# Nanobody Substitutions at the Surface of AseR

A tryptophan, with its broad indole ring, sits on a helix of the bacterial HTH-type transcriptional repressor AseR. The surface around it is the target of a 126-residue nanobody, varied here one substitution at a time.

Target sequence: MTEPVDILKALSDLGRLRILKMLEVKSLCVCEITEVIGLATSTISAHLSQLRNAGLIEDEKEGKWINYRLADDPDPLFTELWPLLSRRLDEEDAICSDREQACHIDRHRICSAGK

Starting nanobody sequence: EVQLVESGGGLVQPGGSLRLSCAASGFTLSLYEMSWVRQAPGKGLEWIGRILAGGSTVYNPSLKSLVTISRDNSKNTLYLQMNSLRAEDTATYYCARGVHYNKYSGRITLSKTSYWGQGTTVTVSS

Predicted complex (target, then binder):
Amino acid sequence: MTEPVDILKALSDLGRLRILKMLEVKSLCVCEITEVIGLATSTISAHLSQLRNAGLIEDEKEGKWINYRLADDPDPLFTELWPLLSRRLDEEDAICSDREQACHIDRHRICSAGK
Amino acid sequence: EVQLVESGGGLVQPGGSLRLSCAASGFTLSLYEMSWVRQAPGKGLEWIGRILAGGSTVYNPSLKSLVTISRDNSKNTLYLQMNSLRAEDTATYYCARGVHYNKYSGRITLSKTSYWGQGTTVTVSS
């Protein structure tokens, strides 16, 4: 069972908030998230691990891809809190830019080009 | 399993109003960007607008005076209010997750996994 403090800790980082905001739009792989945010891949992977461990996101293997999405049935604290926080984040220029890039990003052009 | 079920369509006179509903199940609606899309008989898909998790809405400029998107989180339901209806608004109306609009290209963009309802038909007849 996820404790409230674990959810709050997961939400206390701008990089993780940016990832969650992008996942409102669509499922994304590490490469796509890294491309938009511009942090090191190891940093993005650590953020994804922390979000998954808090029960806020889930991963799914699709061929050789690992896709991340918002959890289907997260703790009610998250479902009640996130829309309020998400609304405040919508005021940030960086968040708006992240959304725009996430809407249009094409993994086949920027990731795994070989196959 | 993710399901979207539209309702509220029907026959309406020109100048009338109608509210469509989209009941979502298998996911928490308020965590996702959601869109309304329509398809007139014999035509392609037309994006109507979207609502973000935070509640912000954006509409197709050609329709924005006619439509309002809202939701009721306690019912996990999305709404489309349509006013001043015209014969050209006759269409099948869909709610969708994973469907977006690129304002620069003027085209609908689909996520690899998108979810659509079966649609509800609105007929505006004089």

All structures and effects described here are computed predictions, not measurements. Residues are numbered sequentially along each chain, not by an antibody scheme. Each step modifies the running best, initially the starting design, in one of its binding loops, CDR1 to CDR3.

## Step 1: E33R

The E33R variant is predicted to bind far less well than the running best. In CDR1, E33 forms a salt bridge with target R99 and a backbone-to-backbone hydrogen bond with target E24. With arginine, no reliable complex emerges, probably because an attraction to R99 becomes a repulsion. E33 stays.

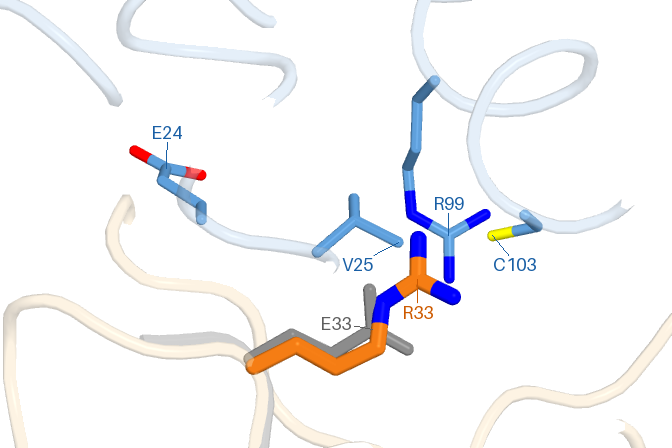
E33R is overlaid on the earlier pose near target E24, V25, R99 and C103, with the old side chain gray, the new one orange and target residues blue. These views use one predicted model apiece and draw its polar contacts as dashes; only those that persist from model to model count as bonds in the text.

## Step 2: R50W

In the presence of R50W, predicted binding appears essentially unaffected. R50 in CDR2 lies close to the like charge of target R99. Tryptophan rests against that residue instead, and binder K112 gains a salt bridge with target E62. These changes look favorable but bring no clear benefit, so R50 is retained.

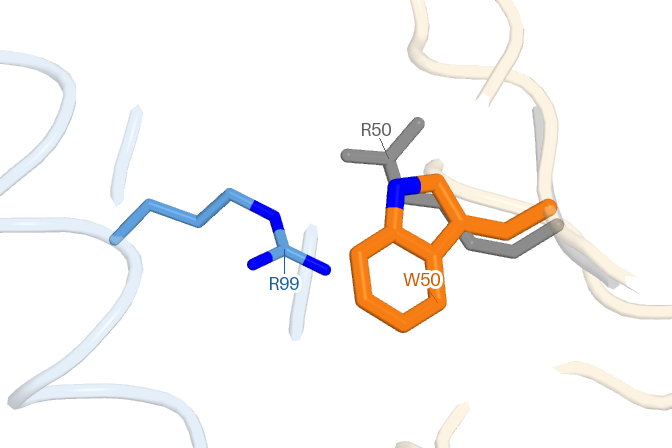
R50W is shown beside target R99.

## Step 3: H100W

The H100W variant's computed affinity is higher than that of the running best. H100 in CDR3 contacts target V25 and C103 and hydrogen-bonds to the V25 backbone. Tryptophan gives up that bond but reaches target K26 as well, while binder L52 loses its packing against target R99. A larger, less polar surface plausibly outweighs these losses. H100W is carried forward.

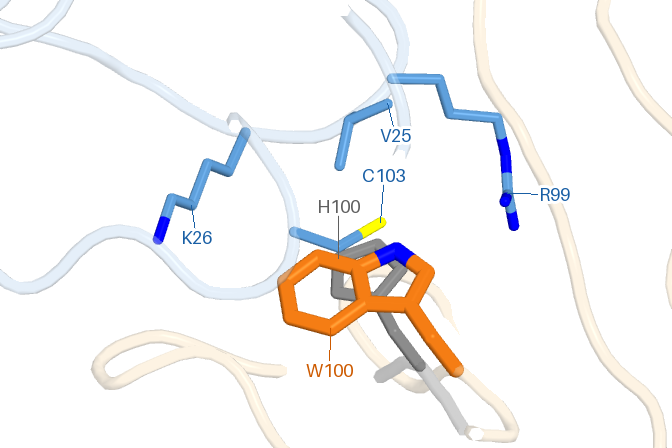
H100W is shown with target V25, K26, R99 and C103.

## Step 4: W100M

Modelling suggests that W100M leaves recognition of the target about the same. Methionine keeps the contacts with target V25 and C103 but not K26, and binder I-free residue L31 picks up target P74. A flexible hydrophobic chain apparently serves here as well as a ring. The running best keeps W100.

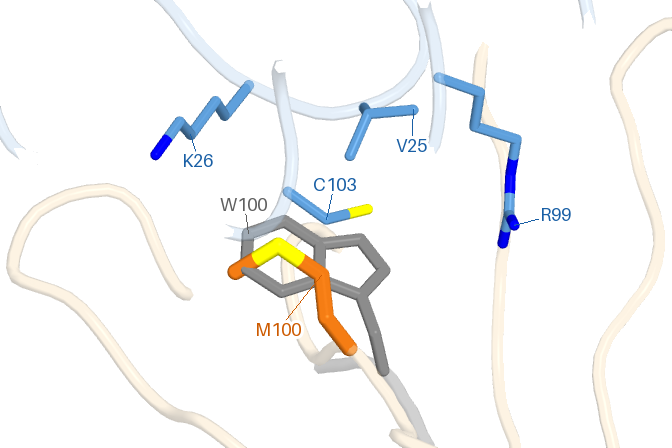
W100M is shown with target V25, K26, R99 and C103.

## Step 5: A53R

With A53R, predicted binding weakens sharply. The methyl group of A53 in CDR2 sits against target E24, whereas the arginine variant cannot be placed on the target with confidence. Although arginine could in principle pair with glutamate, there may be too little room for it. A53 stays.

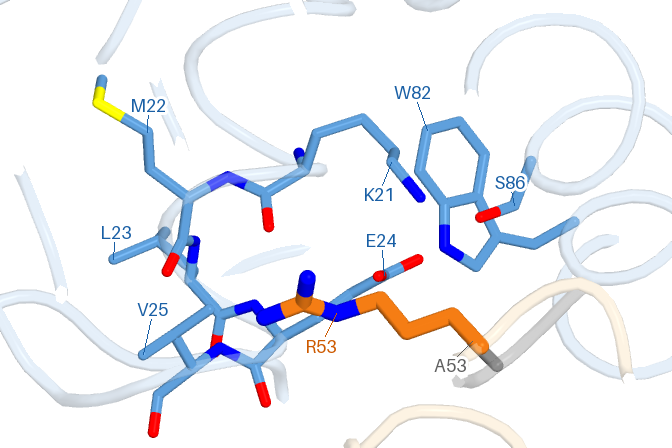
A53R is overlaid on the earlier pose among target residues including E24, W82 and S86.

## Step 6: T28D

In the T28D variant, the modelled interaction is greatly weakened. T28 in CDR1 leans on target T79, and with aspartate the docking becomes uncertain. Losing threonine's methyl group and bringing a negative charge near target D72 are both possible causes. T28 is retained.

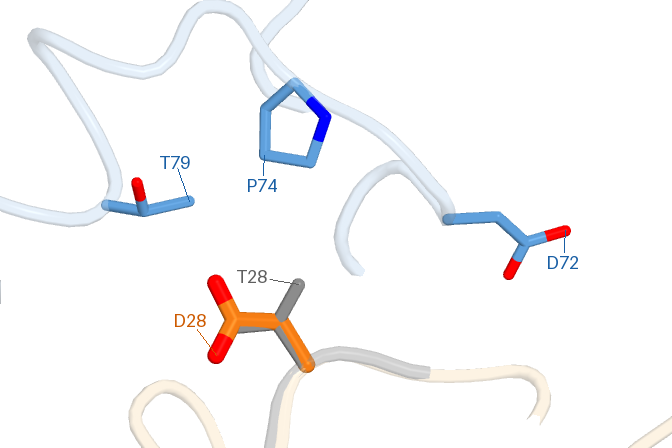
T28D is overlaid on the earlier pose near target D72, P74 and T79.

## Step 7: S56D

The S56D variant's predicted binding falls far short of the running best. S56 in CDR2 only grazes target D90, yet the variant has no dependable binding geometry. Repulsion between the two carboxylates may explain why so marginal a position matters. S56 stays.

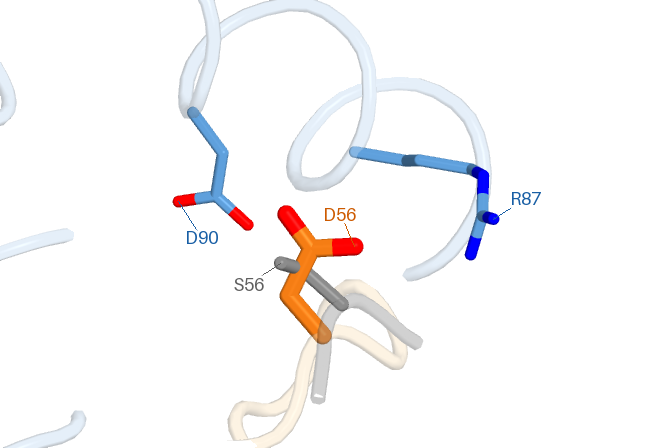
S56D is shown with target R87 and D90.

## Step 8: L31I

In the presence of L31I, predicted binding appears enhanced. L31 in CDR1 nestles against target F78, T79 and the helical tryptophan, W82. Isoleucine keeps both aromatic partners and, in this structure, trades T79 for target L70. Because the two side chains are isomers, the gain probably comes from shape, with branching nearer the backbone suiting this hydrophobic patch. L31I joins H100W in the running best.

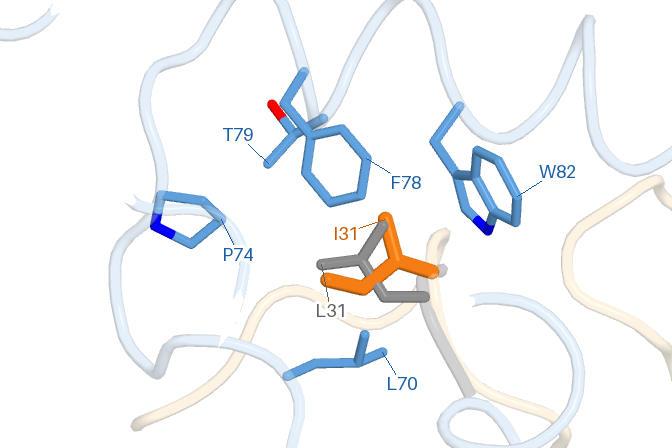
L31I is shown with target L70, P74, F78, T79 and W82.

## Step 9: A53F

The A53F variant's expected affinity is much lower than that of the running best. Alanine fits against target E24, but phenylalanine yields no convincing complex. A charged and a nonpolar replacement fare alike, which points to bulk as their shared problem. A53 is kept.

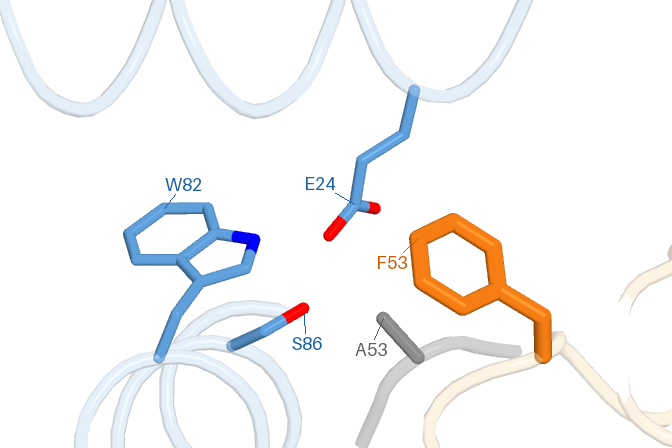
A53F is shown with target E24, W82 and S86.

## Step 10: W100Y

Modelling suggests that W100Y has little effect on recognition. In the current running best, W100 packs against target C103. Tyrosine preserves this contact and adds a hydrogen bond to the C103 backbone, without evident gain. Tryptophan, methionine and tyrosine all offer more nonpolar surface than histidine, which may be what counts here. W100 stays.

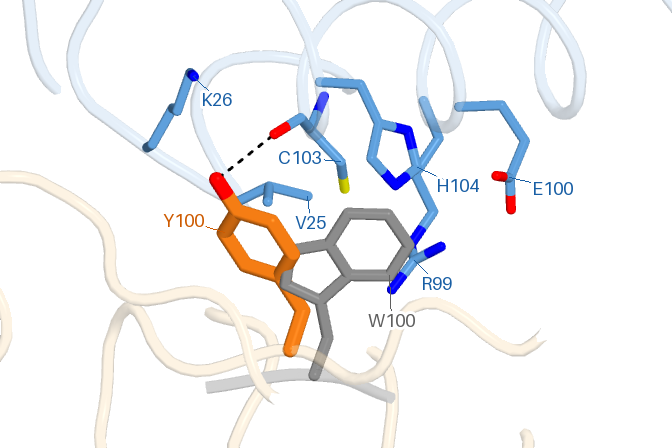
W100Y is shown with target V25, K26, R99, E100, C103 and H104.

## Step 11: L52K

With L52K, computed binding drops steeply. L52 in CDR2 makes only glancing contact with target D90 and R99, and the lysine variant finds no trustworthy placement. Repulsion from R99, or the cost of partly burying a charge, may exceed any attraction to D90. L52 is retained.

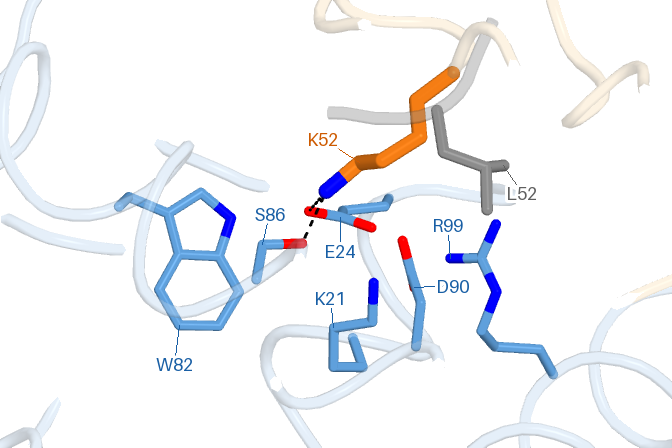
L52K is shown among target residues including E24, D90 and R99.

## Step 12: K103D

In the K103D variant, the predicted interaction is strengthened. Neither lysine nor aspartate at this CDR3 position touches the target consistently, although binder E33 gains a contact with target V25. The effect may be indirect, as local contacts do not explain it. K103D is carried forward, giving L31I/H100W/K103D.

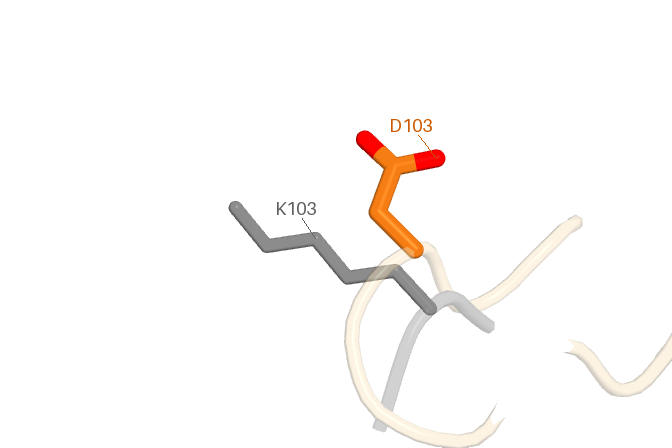
K103D is shown with no target residue close enough to draw.

## Step 13: G54K

The G54K variant is predicted to underperform the running best by a wide margin. The backbone of G54 in CDR2 hydrogen-bonds to target R87, while the lysine variant has no well-defined position on the target. Lysine may disturb a backbone conformation that glycine permits, crowd the target helix or repel R87. G54 stays.

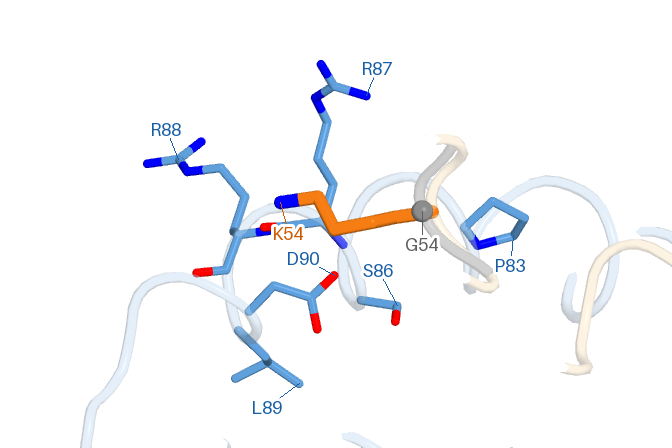
G54K is overlaid on the earlier pose near target residues including P83, S86, R87 and D90.

## Step 14: Y32E

In the presence of Y32E, modelled binding appears severely diminished. Y32 in CDR1 lies against target E24 and L70, and no credible complex is obtained with glutamate. The likely costs are the missing aromatic ring and a new negative charge beside E24. Y32 is kept.

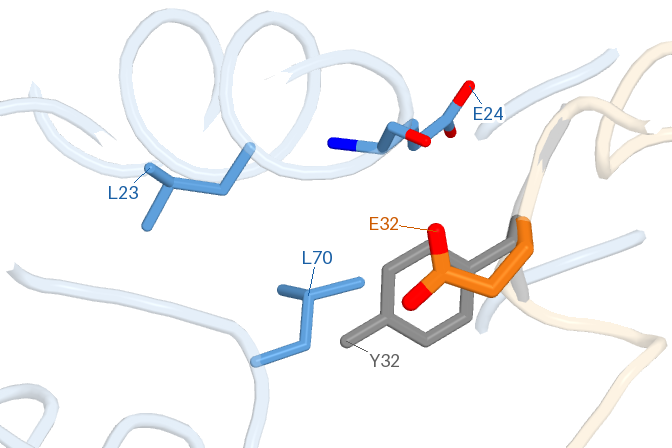
Y32E is overlaid on the earlier pose with target L23, E24 and L70.

## Step 15: S56E

The S56E variant's computed affinity is far below that of the running best. Binder S56 now brushes target R87, which might seem a partner for glutamate, yet the variant's placement is unreliable. Both acidic replacements fare poorly, suggesting that negative charge or added size is unwelcome here. S56 remains.

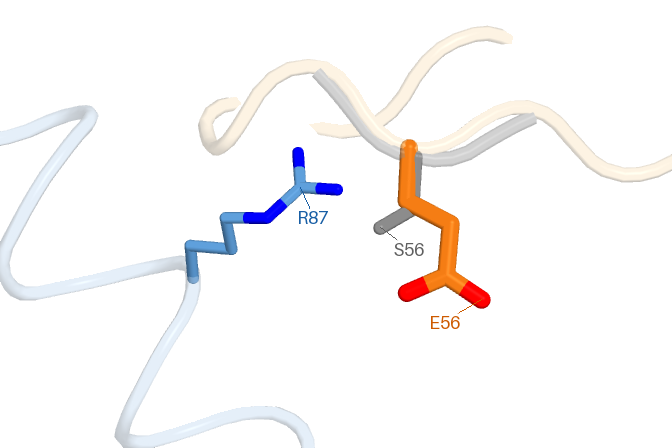
S56E is overlaid on the earlier pose beside target R87.

## Step 16: L110E

Modelling suggests that L110E enhances recognition of the target. Position 110 in CDR3 has no persistent target contact before or after. Elsewhere, binder W100 regains target V25 and K26 while leaving target H104, and binder R97 approaches the like charge of target R69. The loop may settle differently, but these mixed changes establish no cause. L110E is carried forward.

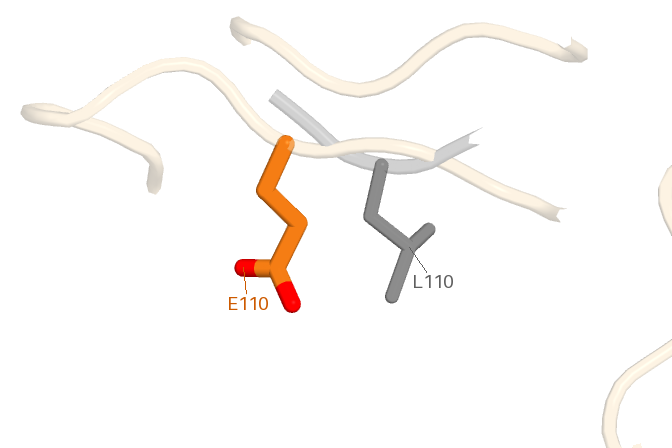
L110E is shown with no target residue near enough to draw.

## The resulting design

The overall best is L31I/H100W/K103D/L110E. It has a confidently modelled interface and is predicted to bind far better than the starting design.

Final nanobody sequence: EVQLVESGGGLVQPGGSLRLSCAASGFTLSIYEMSWVRQAPGKGLEWIGRILAGGSTVYNPSLKSLVTISRDNSKNTLYLQMNSLRAEDTATYYCARGVWYNDYSGRITESKTSYWGQGTTVTVSS

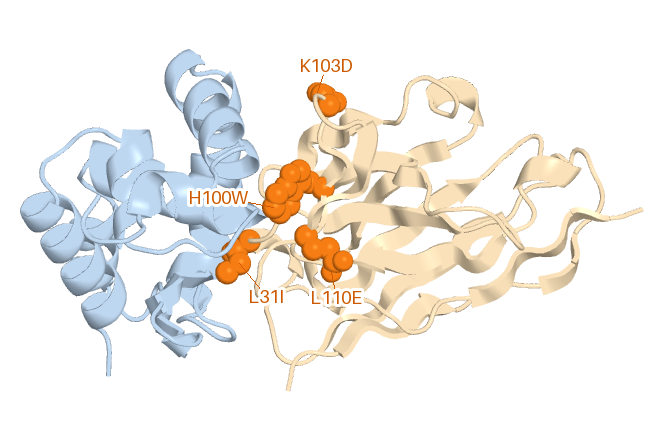
The final complex shows the target in pale blue and the binder in pale orange, with side chains that differ from the start as orange spheres.

## What AseR wants from a binder

In CDR1, the predictions favor isoleucine over leucine at position 31, facing the target patch of L70, P74, F78, T79 and W82. They also favor keeping T28 against target T79, the aromatic Y32 against target L70, and the acidic E33 paired with target R99. Acidic replacements at 28 or 32 and charge reversal at 33 are best avoided.

In CDR2, they favor small residues at 53 and 54, with leucine at 52 and serine at 56. Bulk at 53, lysine at 52 or 54, and acids at 56 all carry large predicted penalties, even where the original contact is light. Position 50 accepts either arginine or tryptophan.

In CDR3, they favor a sizeable, largely nonpolar side chain at 100 against target C103, with tryptophan, methionine and tyrosine performing similarly. They also favor aspartate at binder position 103 and glutamate at 110, although no favorable direct contact accounts for either preference.